# Substitutions in a nanobody against an Enterococcus DNA methyltransferase

The target is a SAM-dependent DNA methyltransferase from Enterococcus.

Target sequence: MLTSKIVNDLLGVDDSYKAPESLLEKMLDNEERIKLFDEFLKIEQELDRDWFVDHFQEEHSERKRFNQDFTPLPMAELLNKLAGNSRTYFESAAGSGGLLISAWDQNRAEACEHKFDSRAYWYQVEELSDRAVPFLIFNMAIRGMNGVILHGDSLERTFKEVYFIRNDSTEFLKYSEVFVMPKTEIIMAEFGIKKFI

Starting nanobody (the binder), numbered sequentially along its chain: EVQLVESGGGQVETGGSLRLSCQASGSTSNIIIMAWFRQRPGKEREFVATIMVFPDIETYGSSVKGRFTISRDNAKSTVYLQMNSLKPEDTAVYYCYALGFTGESWGQGTQVTVSS

All structures and outcomes here are predictions, and none has been tested by experiment.

Round 1. Leu99Phe alters a CDR3 residue of the binder that rests against the target's Pro182 and Ile187. The result is a predicted loss, so the starting design remains the parent. Phenylalanine touches the target's Met181 and Pro182 but gives up Ile187, and binder Ile32 loses Met181. A rigid ring may fit between the target's loop and helix less well than branched leucine.

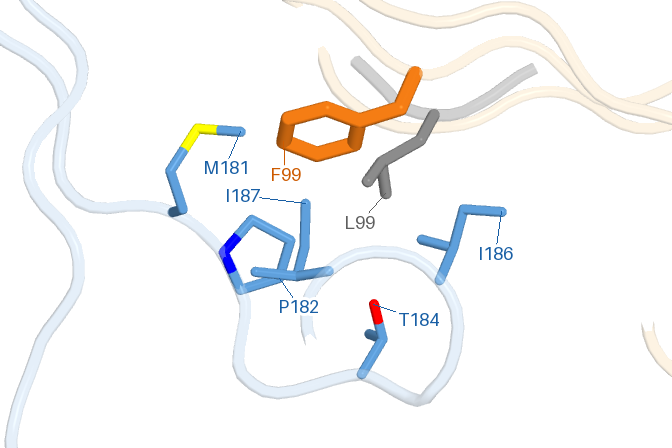
Leu99Phe near target Met181, Pro182 and Ile187, with the old side chain gray, the new one orange and target residues blue. Throughout, dashed lines are the polar contacts of just the one model drawn; a bond that most other predictions lack is treated as absent in the text.

Round 2. In Ile57Ser + Phe101Tyr, the CDR2 isoleucine only grazes target Trp122 and Glu190, while the CDR3 phenylalanine lies against target Phe164 and Phe179. The pair brings a predicted gain and becomes the parent. The binder shifts: Ser57 hydrogen-bonds to Glu190, Tyr101 adds target Arg166 to its aromatic partners, and binder Asn30 hydrogen-bonds to that arginine. Both hydroxyl-bearing side chains plausibly suit their charged neighbors, but neither can be credited alone.

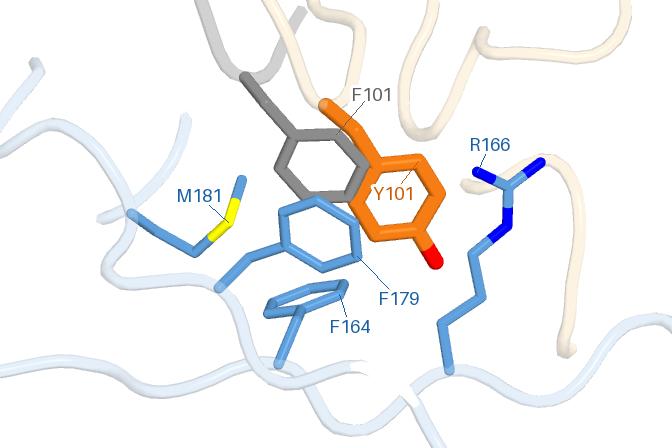
Phe101Tyr beside target Phe164, Arg166 and Phe179.

Round 3. Next comes Ser29His + Asn30Ala + Phe54Met. In CDR1, the Ser29 backbone and Asn30 hydrogen-bond to target Arg166; in CDR2, Phe54 lies along target Arg119 to Trp122. A predicted loss leaves the parent in place. His29 keeps the backbone bond, Ala30 hardly reaches the arginine, and Met54 meets target Arg119, Trp122 and Asn146. Binder Tyr101 loses target Phe164 and Arg166, so the cost may arise away from the substituted sites.

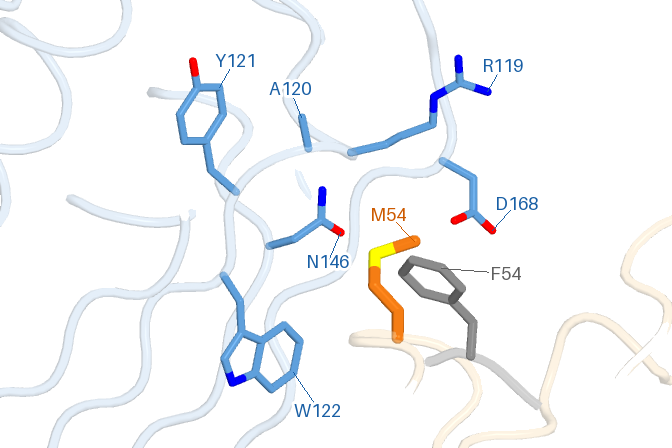
Phe54Met near target Arg119, Trp122 and Asn146.

Round 4. Ile32Ala shortens a CDR1 side chain that contacts target Phe164 and Met181. This yields a predicted gain and is carried forward. Alanine retains only Phe164, and binder Asn30 loses its hydrogen bond to target Arg166. The contacts do not explain the improvement, though a smaller residue may relieve crowding.

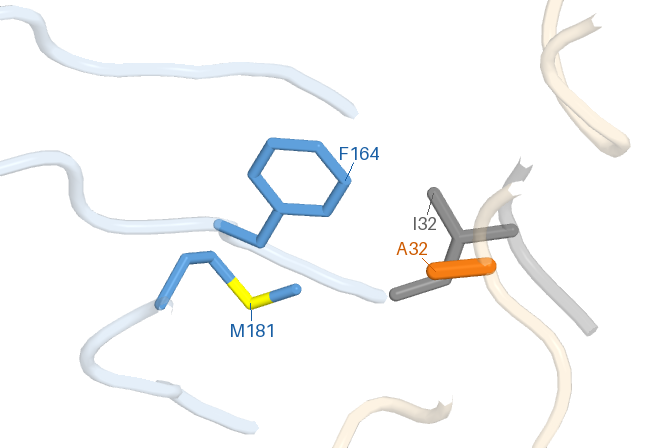
Ile32Ala beside target Phe164 and Met181.

Round 5. Ile33Leu + Gly100Phe + Tyr101Phe spans CDR1 and CDR3. Binder Ile33 leans on target Ile186, Gly100 skims target Met181, and Tyr101 covers target Phe164, Arg166 and Phe179. The predicted loss is large, and the parent stands. Leu33 keeps Ile186, Phe100 scarcely reaches target Pro182, and Phe101 trades Arg166 for Met181. Replacing a flexible glycine could strain CDR3, but that effect is not isolated.

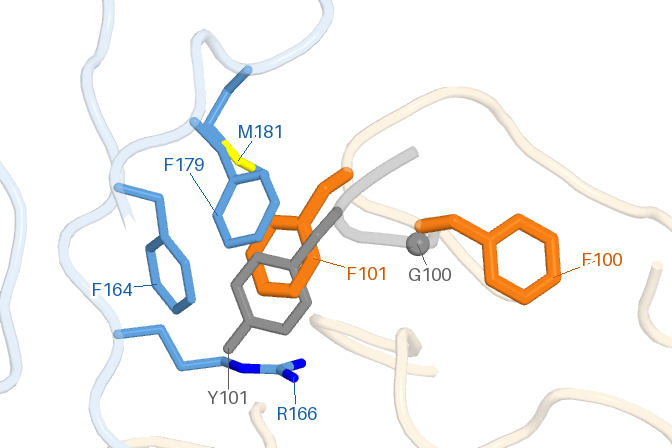
Gly100Phe + Tyr101Phe near target Phe164, Arg166, Phe179 and Met181.

Round 6. Tyr101Thr by itself replaces the binder ring lying across target Phe164, Arg166 and Phe179. It produces a large predicted loss and is dropped. Threonine reaches only Phe179, and binder Ser57 loses its hydrogen bond to target Glu190. Since threonine also carries a hydroxyl, the missing feature is probably the broad aromatic face, which can span these strand residues.

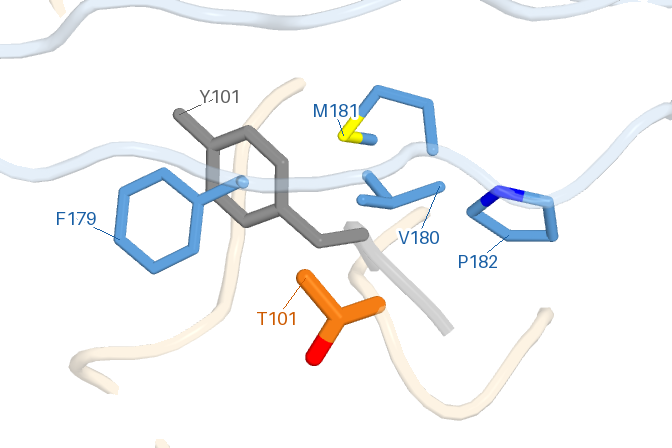
Tyr101Thr near target Phe179 and Met181, with the old binder laid onto the new pose.

Round 7. Ala32Tyr + Ser57Tyr + Tyr101Phe touches every CDR. In the parent, Ala32 meets target Phe164, Ser57 hydrogen-bonds to target Glu190, and Tyr101 lies on target Phe164, Arg166 and Phe179. The variant is discarded after a large predicted loss. No reliable pose emerges, so its contacts cannot be read. Bulk at position 32 is one suspect, given round 4, although Tyr57 could also obstruct the fit.

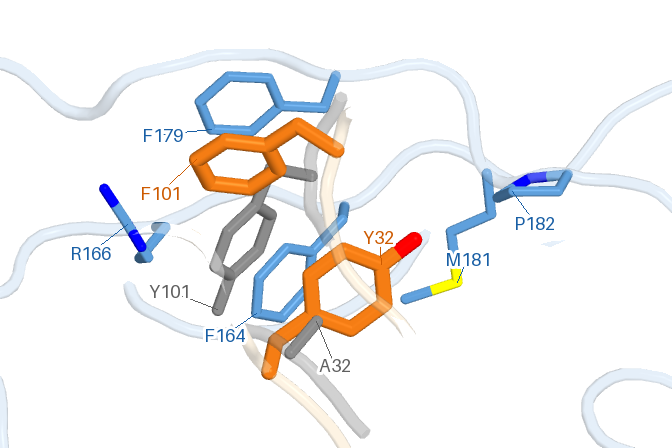
Ala32Tyr + Tyr101Phe with target Phe164, Arg166, Phe179 and Met181.

Round 8. Phe54Ile + Pro55Asp + Tyr101Gly replaces binder residues that contact, respectively, target Arg119, target Trp122 and the patch around target Phe179. A large predicted loss follows, and the parent is retained. The complex has no dependable arrangement. Removing the ring at 101 fits the loss in round 6, and aspartate may be a poor replacement for proline against tryptophan.

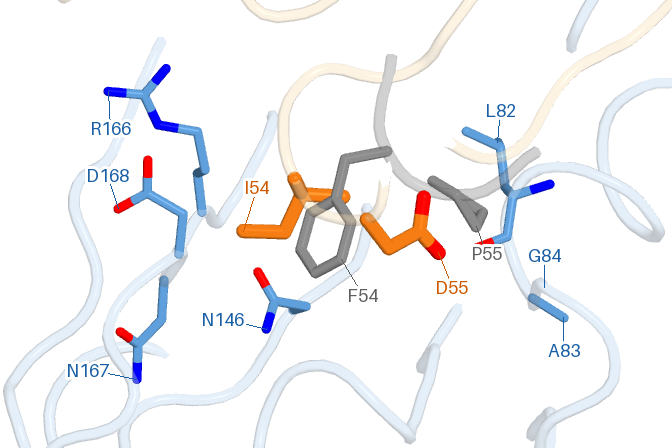
Phe54Ile + Pro55Asp with target Asn146, Arg166 and Asp168.

Round 9. Ile33Val + Pro55Asp + Tyr101Ala changes the binder's contacts with target Ile186, Trp122 and the Phe164, Arg166 and Phe179 patch, in that order. This too gives a large predicted loss and is set aside. Again the binder cannot be placed with confidence. The variant shares Asp55 and a missing ring at 101 with round 8, so either or both may be responsible.

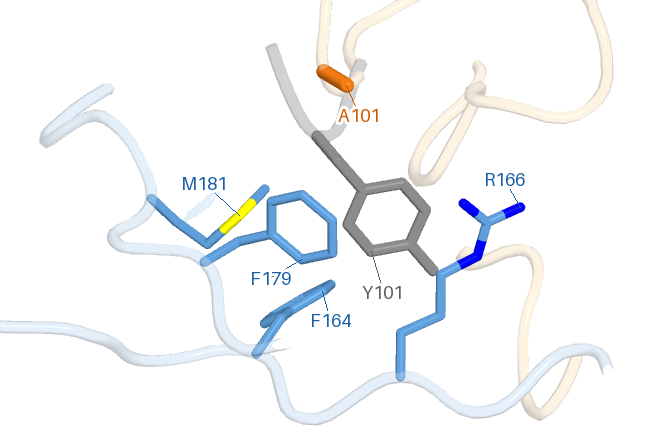
Tyr101Ala near target Phe164, Arg166 and Phe179, with the variant laid onto the earlier design's pose.

Round 10. Met52Leu + Phe54Ala + Asp56Gly lies wholly in CDR2. Met52 nestles among target Trp122, Phe164, Glu190 and Phe191, Phe54 touches target Arg119, and Asp56 has no stable partner. A predicted gain makes this the new parent. Leu52 keeps methionine's partners, Ala54 meets Trp122, and Gly56 makes no lasting contact. Less flexible leucine may suit the largely aromatic pocket, and the smaller residues may let the loop settle, but their contributions cannot be separated.

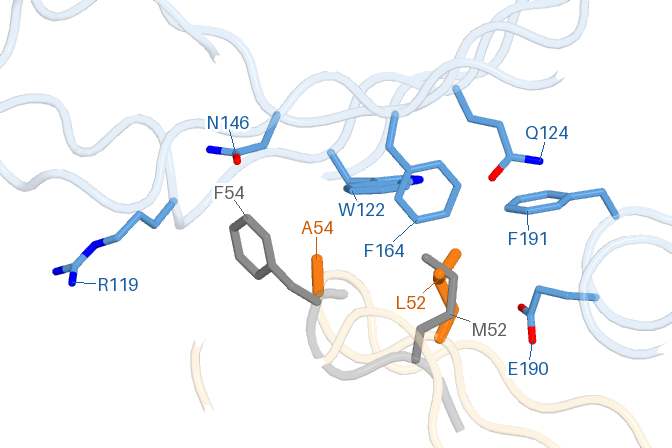
Met52Leu + Phe54Ala among target Arg119, Trp122, Phe164, Glu190 and Phe191.

Round 11. Val53Met lengthens a CDR2 residue with no persistent target contact. The prediction is essentially unchanged, and valine stays. Methionine finds no partner either, although binder Thr59 picks up target Ala189. The side chain at 53 probably lies outside the interface.

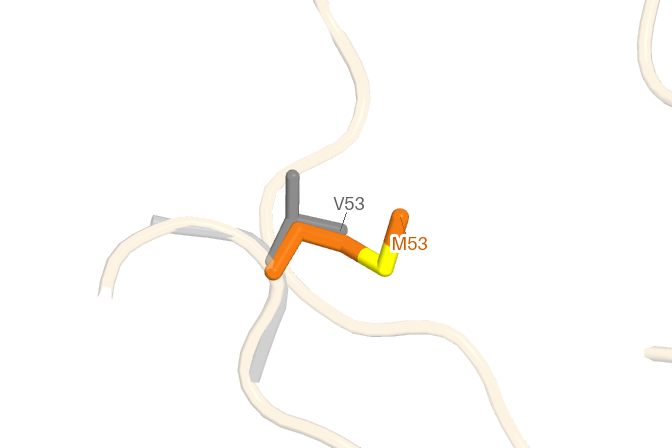
Val53Met, with no target residue close enough to be drawn.

Round 12. Ser57Ile restores the original CDR2 residue in place of the serine that hydrogen-bonds to target Glu190. The predicted effect is neutral, so the parent keeps serine. Isoleucine only brushes target Gln124 and Glu190. The hydrogen bond thus appears dispensable in this parent, which cautions against crediting it with the gain in round 2.

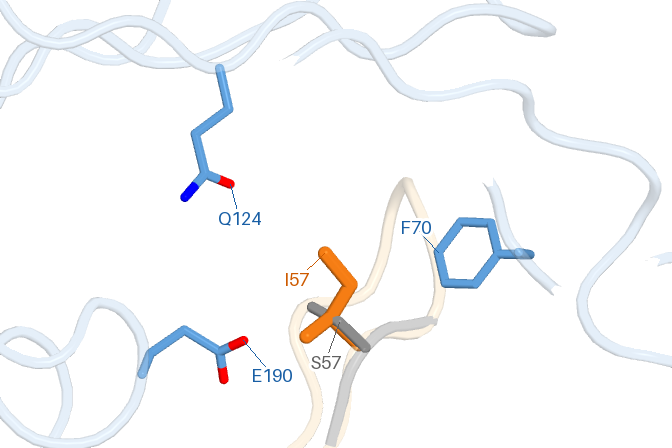
Ser57Ile near target Gln124 and Glu190, with the old binder laid onto the new pose.

Round 13. Ser29Gln + Ser57His + Tyr101Thr replaces both serines that hydrogen-bond to target Arg166 and Glu190, along with the ring on target Phe164, Arg166 and Phe179. The outcome is a large predicted loss, and nothing is kept. The pose moves: Gln29 preserves the backbone bond, His57 hardly meets Glu190, and Thr101 holds only Phe179. Binder framework residue Phe47 also leaves target Ile186 and Ala189. Tyr101Thr is the likeliest cause, having been costly alone.

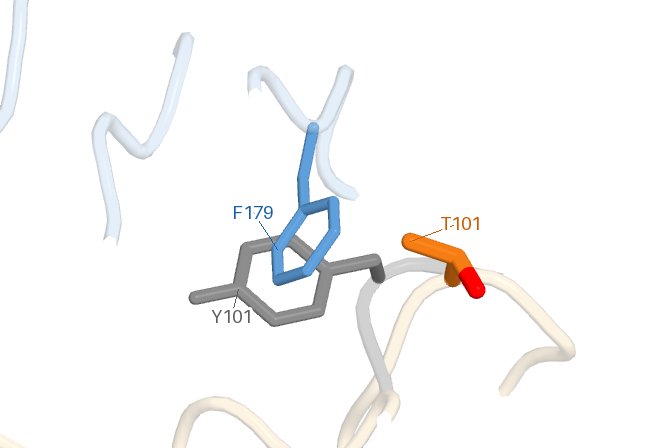
Tyr101Thr beside target Phe179, with the old binder laid onto the new pose.

Round 14. Leu52Pro + Pro55Asp + Ser57Thr returns to CDR2, where Leu52 occupies the pocket of target Trp122, Phe164, Glu190 and Phe191, Pro55 rests on Trp122, and Ser57 bonds to Glu190. With a large predicted loss, the variant goes no further. Pro52 retains only Glu190, while Asp55 and Thr57 barely reach their former partners. Lost hydrophobic packing around Trp122 is a plausible cause, and proline may also distort the backbone at 52.

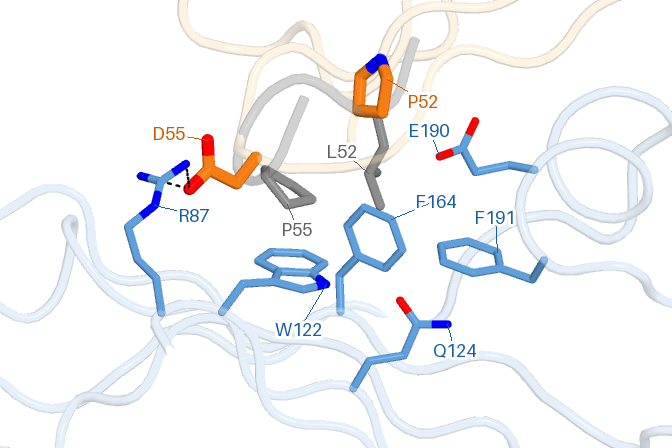
Leu52Pro + Pro55Asp near target Trp122, Phe164, Glu190 and Phe191.

Round 15. In Ser29Lys + Tyr97Gln + Leu99Val, the CDR1 serine bonds through its backbone to target Arg166. The CDR3 tyrosine contacts target Ile186, and the leucine contacts target Met181, Pro182 and Ile187. The parent survives, as the set gives a predicted loss. Lys29 keeps the backbone bond, Gln97 still meets Ile186, and Val99 exchanges Met181 for Ile186, which binder Phe47 loses. Polar glutamine and shorter valine may cover this greasy surface less well, and lysine adds positive charge near an arginine.

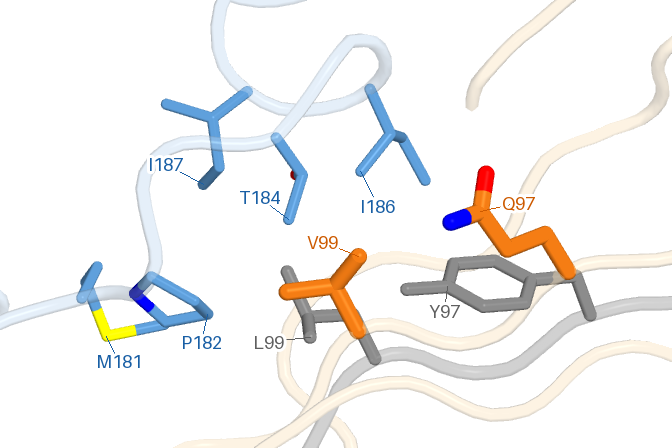
Tyr97Gln + Leu99Val near target Met181, Pro182, Ile186 and Ile187.

Round 16. Pro55Ile + Glu58Thr + Tyr101Phe replaces the proline on target Trp122, a CDR2 glutamate with no steady partner, and the tyrosine on target Phe164, Arg166 and Phe179. There is neither a clear predicted gain nor a loss, and the parent is kept. Ile55 stays on Trp122, Thr58 grazes target Glu190, and Phe101 holds tyrosine's partners plus target Met181. Binder Thr59 gains a hydrogen bond to the backbone of target Ala189. The hydroxyl at 101 seems optional here, pointing to the accompanying substitutions in rounds 5 and 7.

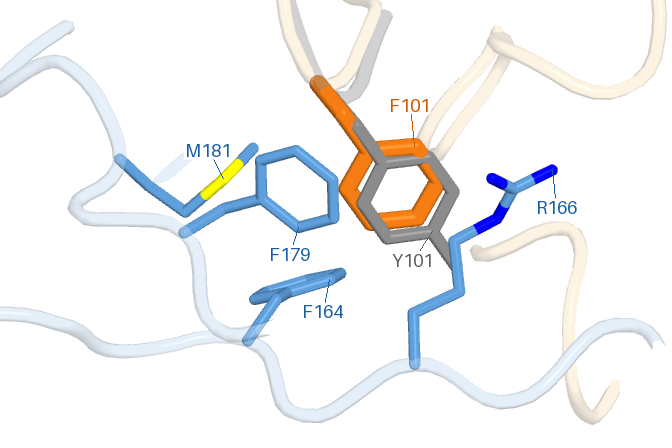
Tyr101Phe beside target Phe164, Arg166, Phe179 and Met181.

Round 17. Leu52Phe enlarges the CDR2 residue seated among target Trp122, Phe164, Glu190 and Phe191. A large predicted loss rules it out. Phenylalanine touches the same residues, while binder Phe47 loses target Ala189, so the contacts alone hardly account for the drop. The pocket may accommodate leucine or methionine but be too tight for a rigid ring.

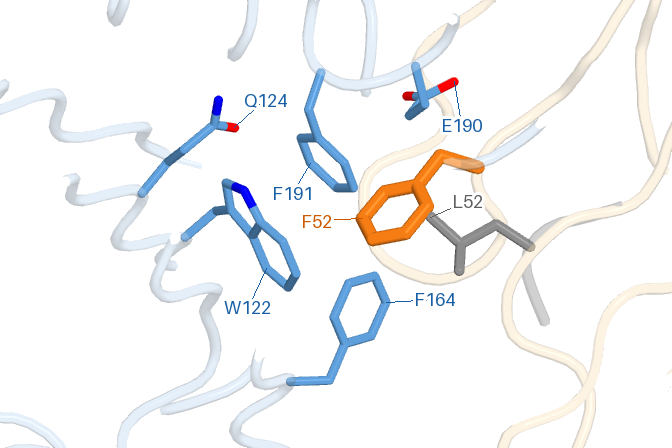
Leu52Phe among target Trp122, Phe164, Glu190 and Phe191.

The best design is the parent from round 10, carrying Ile32Ala + Met52Leu + Phe54Ala + Asp56Gly + Ile57Ser + Phe101Tyr. It shows a large predicted gain over the start, and its interface is modelled with confidence.

Final sequence: EVQLVESGGGQVETGGSLRLSCQASGSTSNIAIMAWFRQRPGKEREFVATILVAPGSETYGSSVKGRFTISRDNAKSTVYLQMNSLKPEDTAVYYCYALGYTGESWGQGTQVTVSS

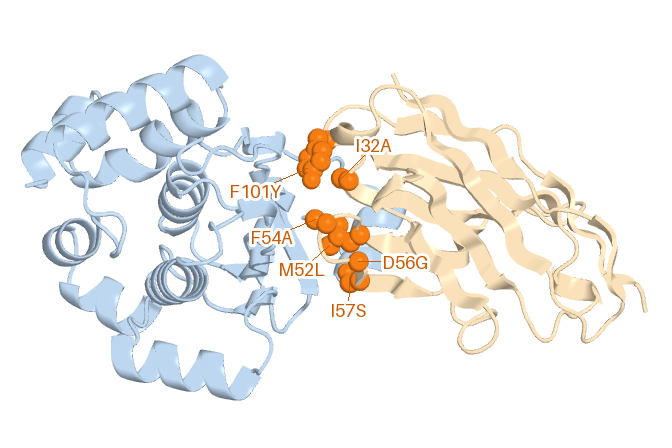
The whole final complex, with the target pale blue, the binder pale orange and side chains that differ from the start as orange spheres.

Against this target, the predictions favor an aromatic ring at binder position 101, spanning target Phe164, Arg166 and Phe179, and a medium aliphatic side chain at 52, in the pocket by target Trp122 and Phe191. They favor alanine at 32, leucine at 99 against target Pro182 and Ile187, and a nonpolar residue at 55 on Trp122. A small residue at 54 also fits, though it is tested only in combination. Binder Ile33, Ala35, Phe37, Phe47, Thr50 and Tyr97 surround the target's helical Ile186, and this largely hydrophobic cover seems worth preserving. Thr50 also hydrogen-bonds to target Glu190, and the binder backbone at 29 to Arg166, while positions 53 and 57 allow some variation. The predictions disfavor small residues at 101 and phenylalanine at 52 or 99. Aspartate at 55, proline at 52 and bulky rings at 32 or 100 are also suspect, though each appears only alongside other substitutions.